# A helical minibinder against an anti-sigma factor antagonist

A tyrosine near the target's C-terminus sets its aromatic ring beside a largely hydrophobic helical surface. The target is an anti-sigma factor antagonist from Acidobacteriota, and the binder is a 64-residue miniprotein. Every structure and binding effect here is computed rather than measured.

Target: MIHMEKSQDGHKITITLQGKVTFENTGEIREKMKEILREEGIKELILNMGEVSFIDSSGLGLLVSIKNTMIRKDGTFSMINLTDTVKKIMKQTGLDKYFGIN

Starting binder: MSPEEVERAIERLEAFRKRPDLTPEERFAVETYYVLIKVAVDGGAPPLLRELVRRAREVLRRMQ

Structure prediction before any mutation:
Amino acid sequence: MIHMEKSQDGHKITITLQGKVTFENTGEIREKMKEILREEGIKELILNMGEVSFIDSSGLGLLVSIKNTMIRKDGTFSMINLTDTVKKIMKQTGLDKYFGIN
Amino acid sequence: MSPEEVERAIERLEAFRKRPDLTPEERFAVETYYVLIKVAVDGGAPPLLRELVRRAREVLRRMQ
């Protein structure tokens, strides 16, 4: 089960995810993100991952896809509050460097 | 990174994905690189694609 909350300040959107980001829900998350990002004025997307307890291969693919979308919009994508579990998974796959995670 | 090297990596990952005898750790790694490489190809991210293919090759080599 996944919950998404949106907070917008001008051209900046912060989305908070809660739960697990997995095969079972990445399609739903992708469709909601598509609707949110339809607005052309959005230049900065911040994903708050502080309540994300697990991510699988589908979830990782979703994150890369979201970054690709923001690049196409000439905007930025960043993630905050990553849990140790998600950080470890990202380091194991090399995505920590791709997303600029320390 | 040549298109042929990327295509070969994808083909090897597809073959390994079908094996019934992978450990959970091995299955997670194979599935992850398969998904990520395909997304990186679609998104046109050459430095990420190169790193993912390099990592995938090493994981598969250790599984043989």
């Amino acid at each position: 089960m996944i919950h998404m909350e949106k907070s917008q300040d001008g051209h900046k959107i912060t989305i908070t995810l809660q739960g697990k980001v997995t095969f079972e829900n990445t399609g739903e998350i992708r469709e909601k993100m598509k609707e949110i990002l339809r607005e052309e004025g959005i230049k900065e997307l911040i994903l708050n991952m502080g309540e994300v307890s697990f991510i699988d291969s589908s979830g990782l693919g979703l994150l890369v896809s979201i970054k690709n979308t923001m690049i196409r919009k000439d905007g930025t994508f960043s993630m905050i509050n990553l849990t140790d579990t998600v950080k470890k998974i990202m380091k194991q796959t090399g995505l920590d460097k791709y997303f600029g995670i320390n | 990174m040549s298109p042929e090297e990327v295509e070969r990596a994808i083909e090897r990952l597809e073959a390994f994905r079908k094996r019934p005898d992978l450990t959970p750790e091995e299955r997670f790694a194979v599935e992850t690189y398969y998904v990520l490489i395909k997304v990186a190809v679609d998104g046109g991210a050459p430095p990420l694609l190169r790193e993912l293919v390099r990592r995938a090759r090493e994981v598969l080599r250790r599984m043989q």

All mutations are in the binder. Each mutant is built on and compared with the template, the best design so far.

## Helices 2 and 3

On helix 2, Tyr33 hydrogen-bonds to the backbone of target Gln92, while Glu26 has no lasting contact. Is Glu26Gln/Tyr33Phe predicted to improve on the template?

Result: No, a step backward. The mutant cannot be placed reliably. Losing the hydroxyl may matter, but Glu26Gln could contribute.

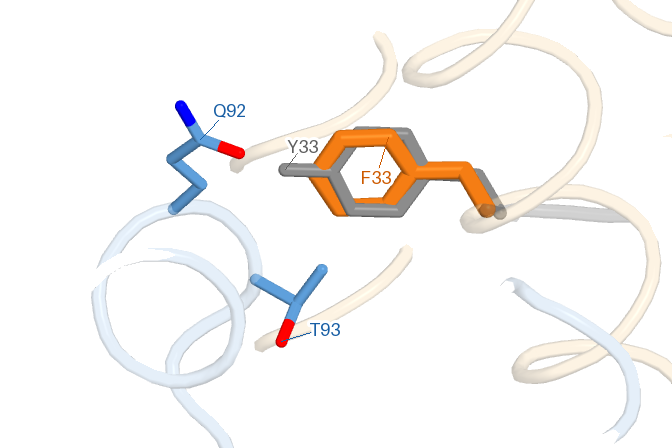
Tyr33Phe near target Gln92 and Thr93, with the old side chain gray, the new orange and target residues blue. In every panel, a dashed line is a polar contact in that particular model; some don't hold up in repeat predictions, and the text doesn't count them.

Leu48, on helix 3, rests against target Tyr98. Does Leu48Tyr give better predicted affinity?

Result: No, poorer affinity, and the binding position is uncertain. A rigid ring may fit badly where leucine sat.

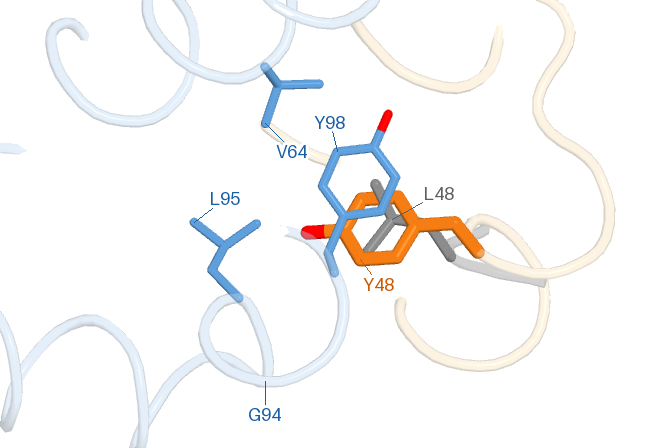
Leu48Tyr near target Val64, Gly94, Leu95 and Tyr98.

Val35, on helix 2, lies against target Ser57. How would Val35Leu change modelled engagement?

Result: It weakens engagement greatly, leaving no dependable pose. The longer side chain may crowd the target helix.

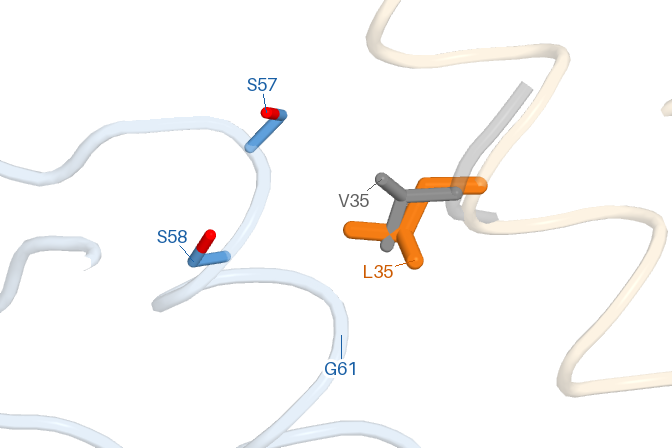
Val35Leu near target Ser57, Ser58 and Gly61.

Tyr33 bonds to target Gln92, and loop residue Ala45 grazes target Tyr98. True or false: Tyr33Arg/Ala45Thr would cost predicted binding.

Result: True, binding is lost to a clear degree, and placement is unreliable. Flexible arginine may substitute poorly for the phenol ring, though either mutation could be responsible.

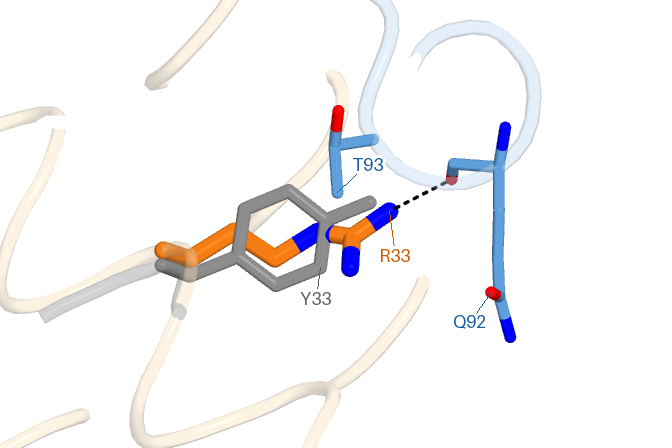
Tyr33Arg near target Gln92 and Thr93.

Leu48 meets the ring of target Tyr98. Is Leu48Ala expected to be an improvement?

Result: No, a step backward, with no trustworthy pose. Since both smaller and larger residues fare worse, leucine's fit seems important.

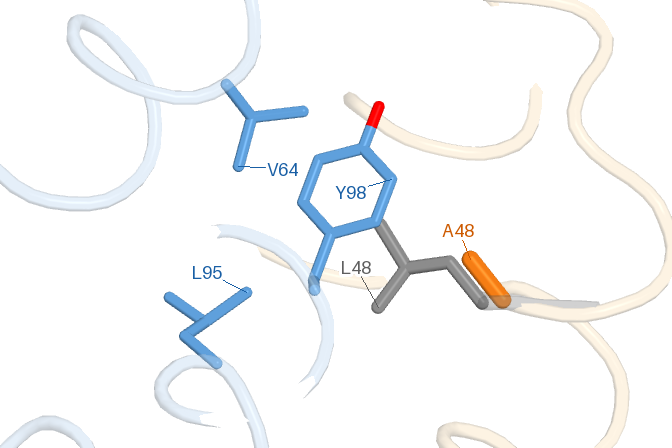
Leu48Ala, overlaid on the template's pose, near target Val64, Leu95 and Tyr98.

Val39, on helix 2, contacts target Val64, and Leu48 contacts target Tyr98. Does Val39Ile/Leu48Glu raise computed affinity?

Result: No, far poorer affinity, and the arrangement is unresolved. Burying a carboxylate among hydrophobic residues is probably costly, although Val39Ile is never tested alone.

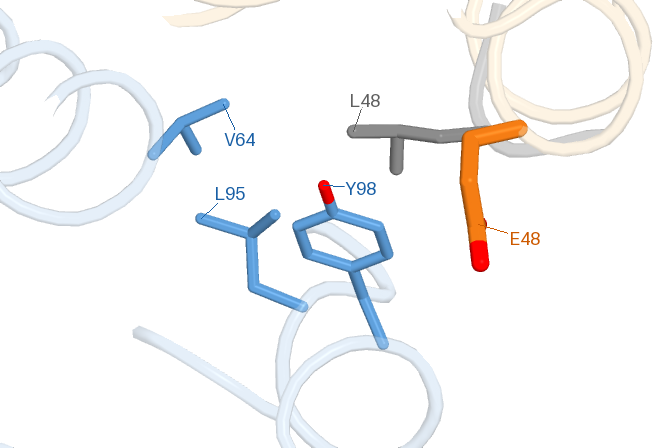
Leu48Glu, overlaid on the template's pose, near target Val64, Leu95 and Tyr98.

## Around target Thr93 and Val64

Thr32, on helix 2, sits against target Thr93. How would Thr32Ser change predicted engagement?

Result: It strengthens engagement, and this mutant becomes the template. Ser32 only brushes target Ser57, Leu60 and Thr93, while binder Leu36 gains contact with Thr93. Removing a methyl group may let the helix settle more snugly.

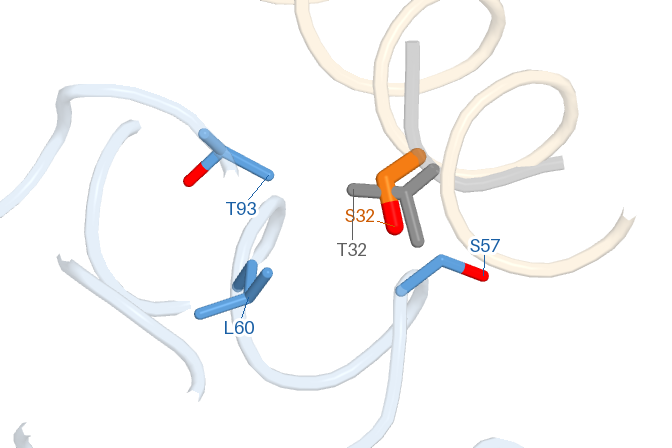
Thr32Ser near target Ser57, Leu60 and Thr93.

Leu48 now contacts target Val64 as well as Tyr98, and Leu52, a turn along, grazes target Thr93. True or false: Leu48Ala/Leu52Glu would cost modelled binding.

Result: True, much binding is lost, and no reliable pose emerges. Stripping both leucines probably removes hydrophobic support from helix 3.

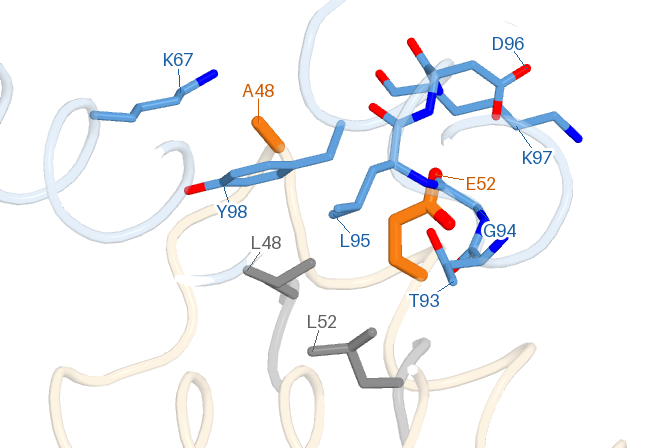
Leu48Ala/Leu52Glu, overlaid on the template's pose, near target Lys67 and Thr93 through Tyr98.

With the same leucines touching the same target residues, is Leu48Tyr/Leu52Val predicted to be an improvement?

Result: No, a large step backward. Tyr48 keeps target Tyr98 but loses Val64, and Val52 makes no persistent contact. The pair apparently covers this surface less well.

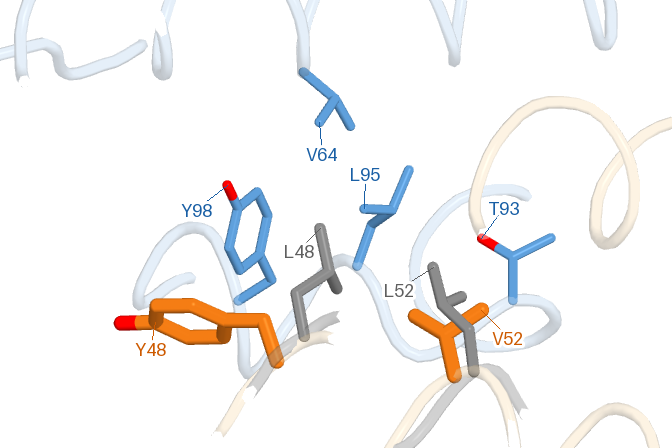
Leu48Tyr/Leu52Val near target Val64, Thr93, Leu95 and Tyr98.

Tyr33 bonds to target Gln92 and leans on Thr93, while Gly43, ending helix 2, skims target Asn68 and Arg72. Does Tyr33Asn/Gly43Arg give better expected affinity?

Result: No, far poorer affinity, with placement in doubt. Asparagine may be too short for the tyrosine's role, and the new arginine may repel target Arg72; the effects cannot be separated.

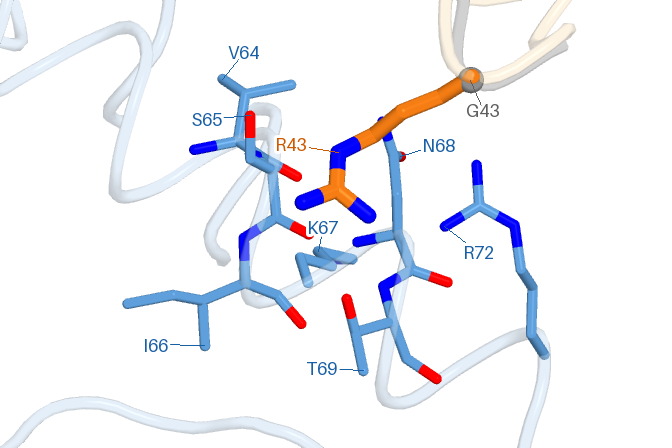
Gly43Arg, overlaid on the template's pose, near target Val64 through Thr69 and Arg72.

## Helix 1

Glu14 and Ala15 make no sustained contact with the target. How would Glu14Arg/Ala15Arg change computed engagement?

Result: It strengthens engagement, and both mutations join Thr32Ser in the template. Neither arginine holds onto the target, and binder Val35 loses its contact with target Ser57. The contacts do not explain the gain; altered charge or helix stability might.

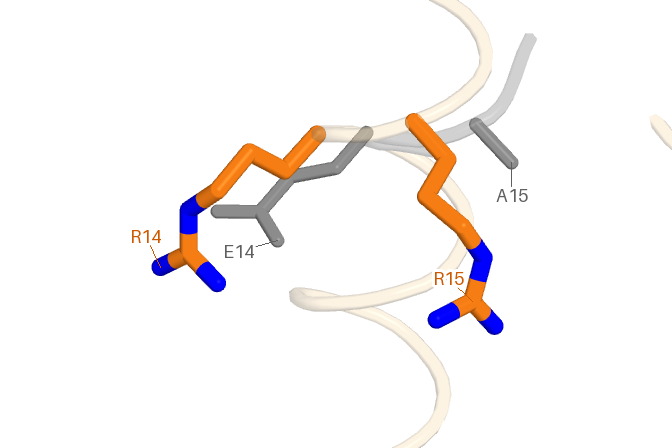
Glu14Arg/Ala15Arg, with no target residue close enough to draw.

## The edges of the interface

Phe28, early in helix 2, lies against target Asp56 and Ile89. True or false: Phe28His would cost predicted binding.

Result: True, the loss is large, and the pose becomes uncertain. A smaller, more polar ring probably covers target Ile89 poorly.

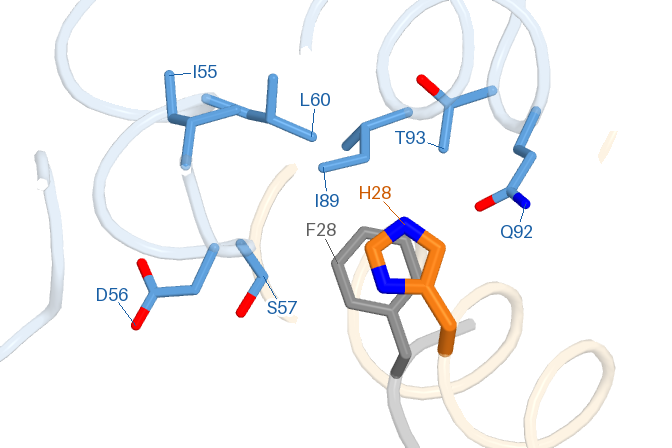
Phe28His near target Ile55, Asp56, Ser57, Leu60, Ile89, Gln92 and Thr93.

Leu48 still rests on target Tyr98. Is Leu48Met expected to improve on the template?

Result: No, a large step backward, without a dependable pose. Methionine is also hydrophobic, so leucine's branched shape seems to count.

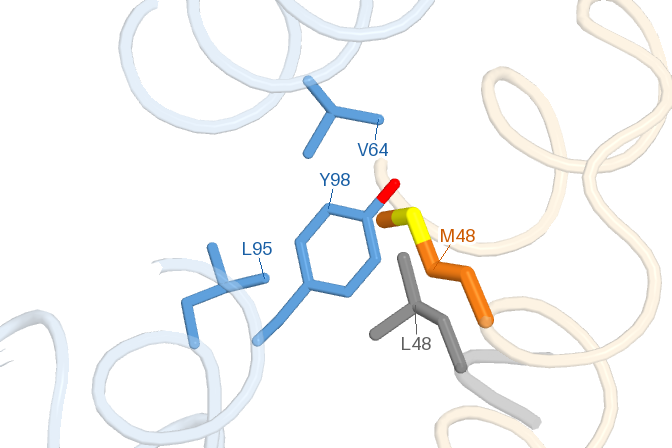
Leu48Met near target Val64, Leu95 and Tyr98.

On helix 2, Ala29 has no regular target contact, and Gly43 brushes target Asn68. Does Ala29Gln/Gly43Leu give better modelled affinity?

Result: No, far poorer affinity. Yet Gln29 hydrogen-bonds to the backbone of target Gln92, Leu43 meets target Val64 and Asn68, and Val35 regains target Ser57, while binder Arg55 loses target Thr93. These contacts do not account for so large a drop; replacing a helix-ending glycine may strain the turn.

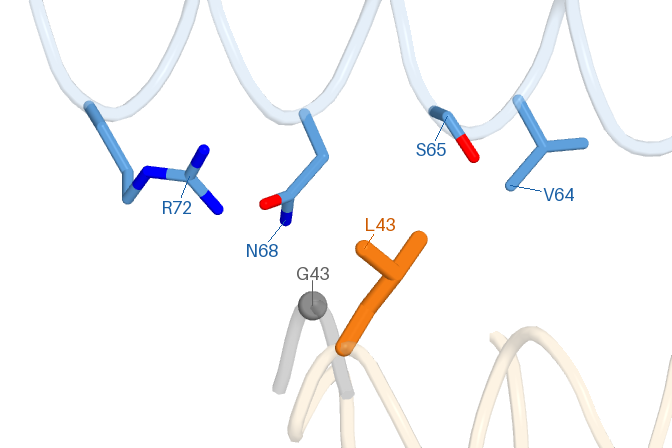
Gly43Leu near target Val64, Ser65, Asn68 and Arg72.

Tyr33 engages target Gln92 and Thr93, and Ala45 skims target Tyr98. How would Tyr33Phe/Ala45Leu change predicted engagement?

Result: It weakens engagement. Phe33 keeps Thr93 but loses the hydrogen bond, and Leu45 only grazes target Val64, Asn68 and Tyr98. Val35 and Leu48 regain target Ser57 and Val64, respectively. Both Phe33 mutants fare worse, suggesting that the hydroxyl helps, though neither isolates it.

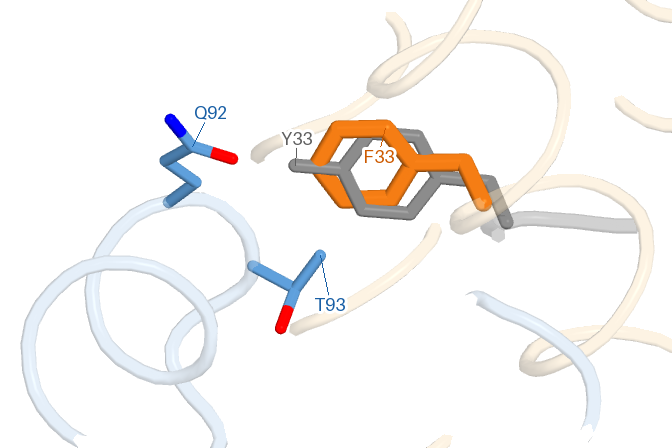
Tyr33Phe near target Gln92 and Thr93.

Pro46 and Glu51, on helix 3, have no lasting target contact. True or false: Pro46Glu/Glu51Asp would cost computed binding.

Result: False; it gains binding, and both mutations are kept. Neither new residue engages the target, but Ser32 now hydrogen-bonds to target Ser57, both through its side chain and through backbone, and Leu48 regains target Val64. The pair may act indirectly by adjusting how the helices sit.

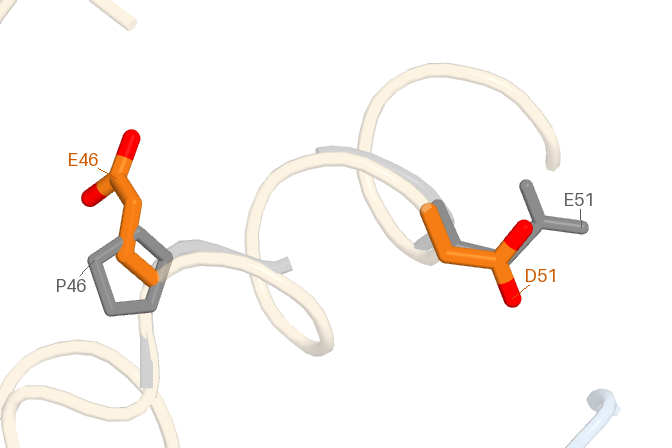
Pro46Glu/Glu51Asp, with no target residue close enough to draw.

## The whole interface

The best design carries Glu14Arg/Ala15Arg/Thr32Ser/Pro46Glu/Glu51Asp. It is predicted to bind far better than the starting binder, with a confidently modelled interface.

Final binder: MSPEEVERAIERLRRFRKRPDLTPEERFAVESYYVLIKVAVDGGAEPLLRDLVRRAREVLRRMQ

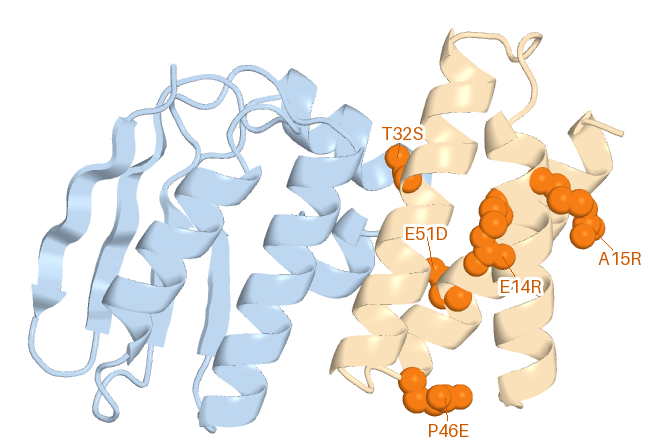
The final complex, with the target pale blue, the binder pale orange and side chains differing from the start as orange spheres.

The predictions favor a closely fitted hydrophobic face with a few well-placed polar groups. Binder Phe28 supplies a nonpolar ring against target Asp56 and Ile89, and position 32 prefers the smaller serine beside target Ser57. Tyr33 offers a ring to target Thr93 and a hydrogen bond to the Gln92 backbone. Leu48, against target Val64 and Tyr98, outperforms every replacement tried.

Binder Leu36 covers target Leu60, Thr93 and Leu95, while Val39 meets target Val64 and Ser65 and makes a backbone hydrogen bond with Asn68. Arg55 rests on target Thr93 but lies near the like-charged Lys97. None of these three is varied alone, so their ideal side chains remain open.

The predictions argue against histidine at binder position 28, leucine at 35 and departures from leucine at 48. Less certainly, because the mutations come in pairs, they discourage replacing Tyr33 or Leu52 and enlarging Gly43 or Ala45. Added contacts do not guarantee better predicted binding, and residues outside the interface can improve it.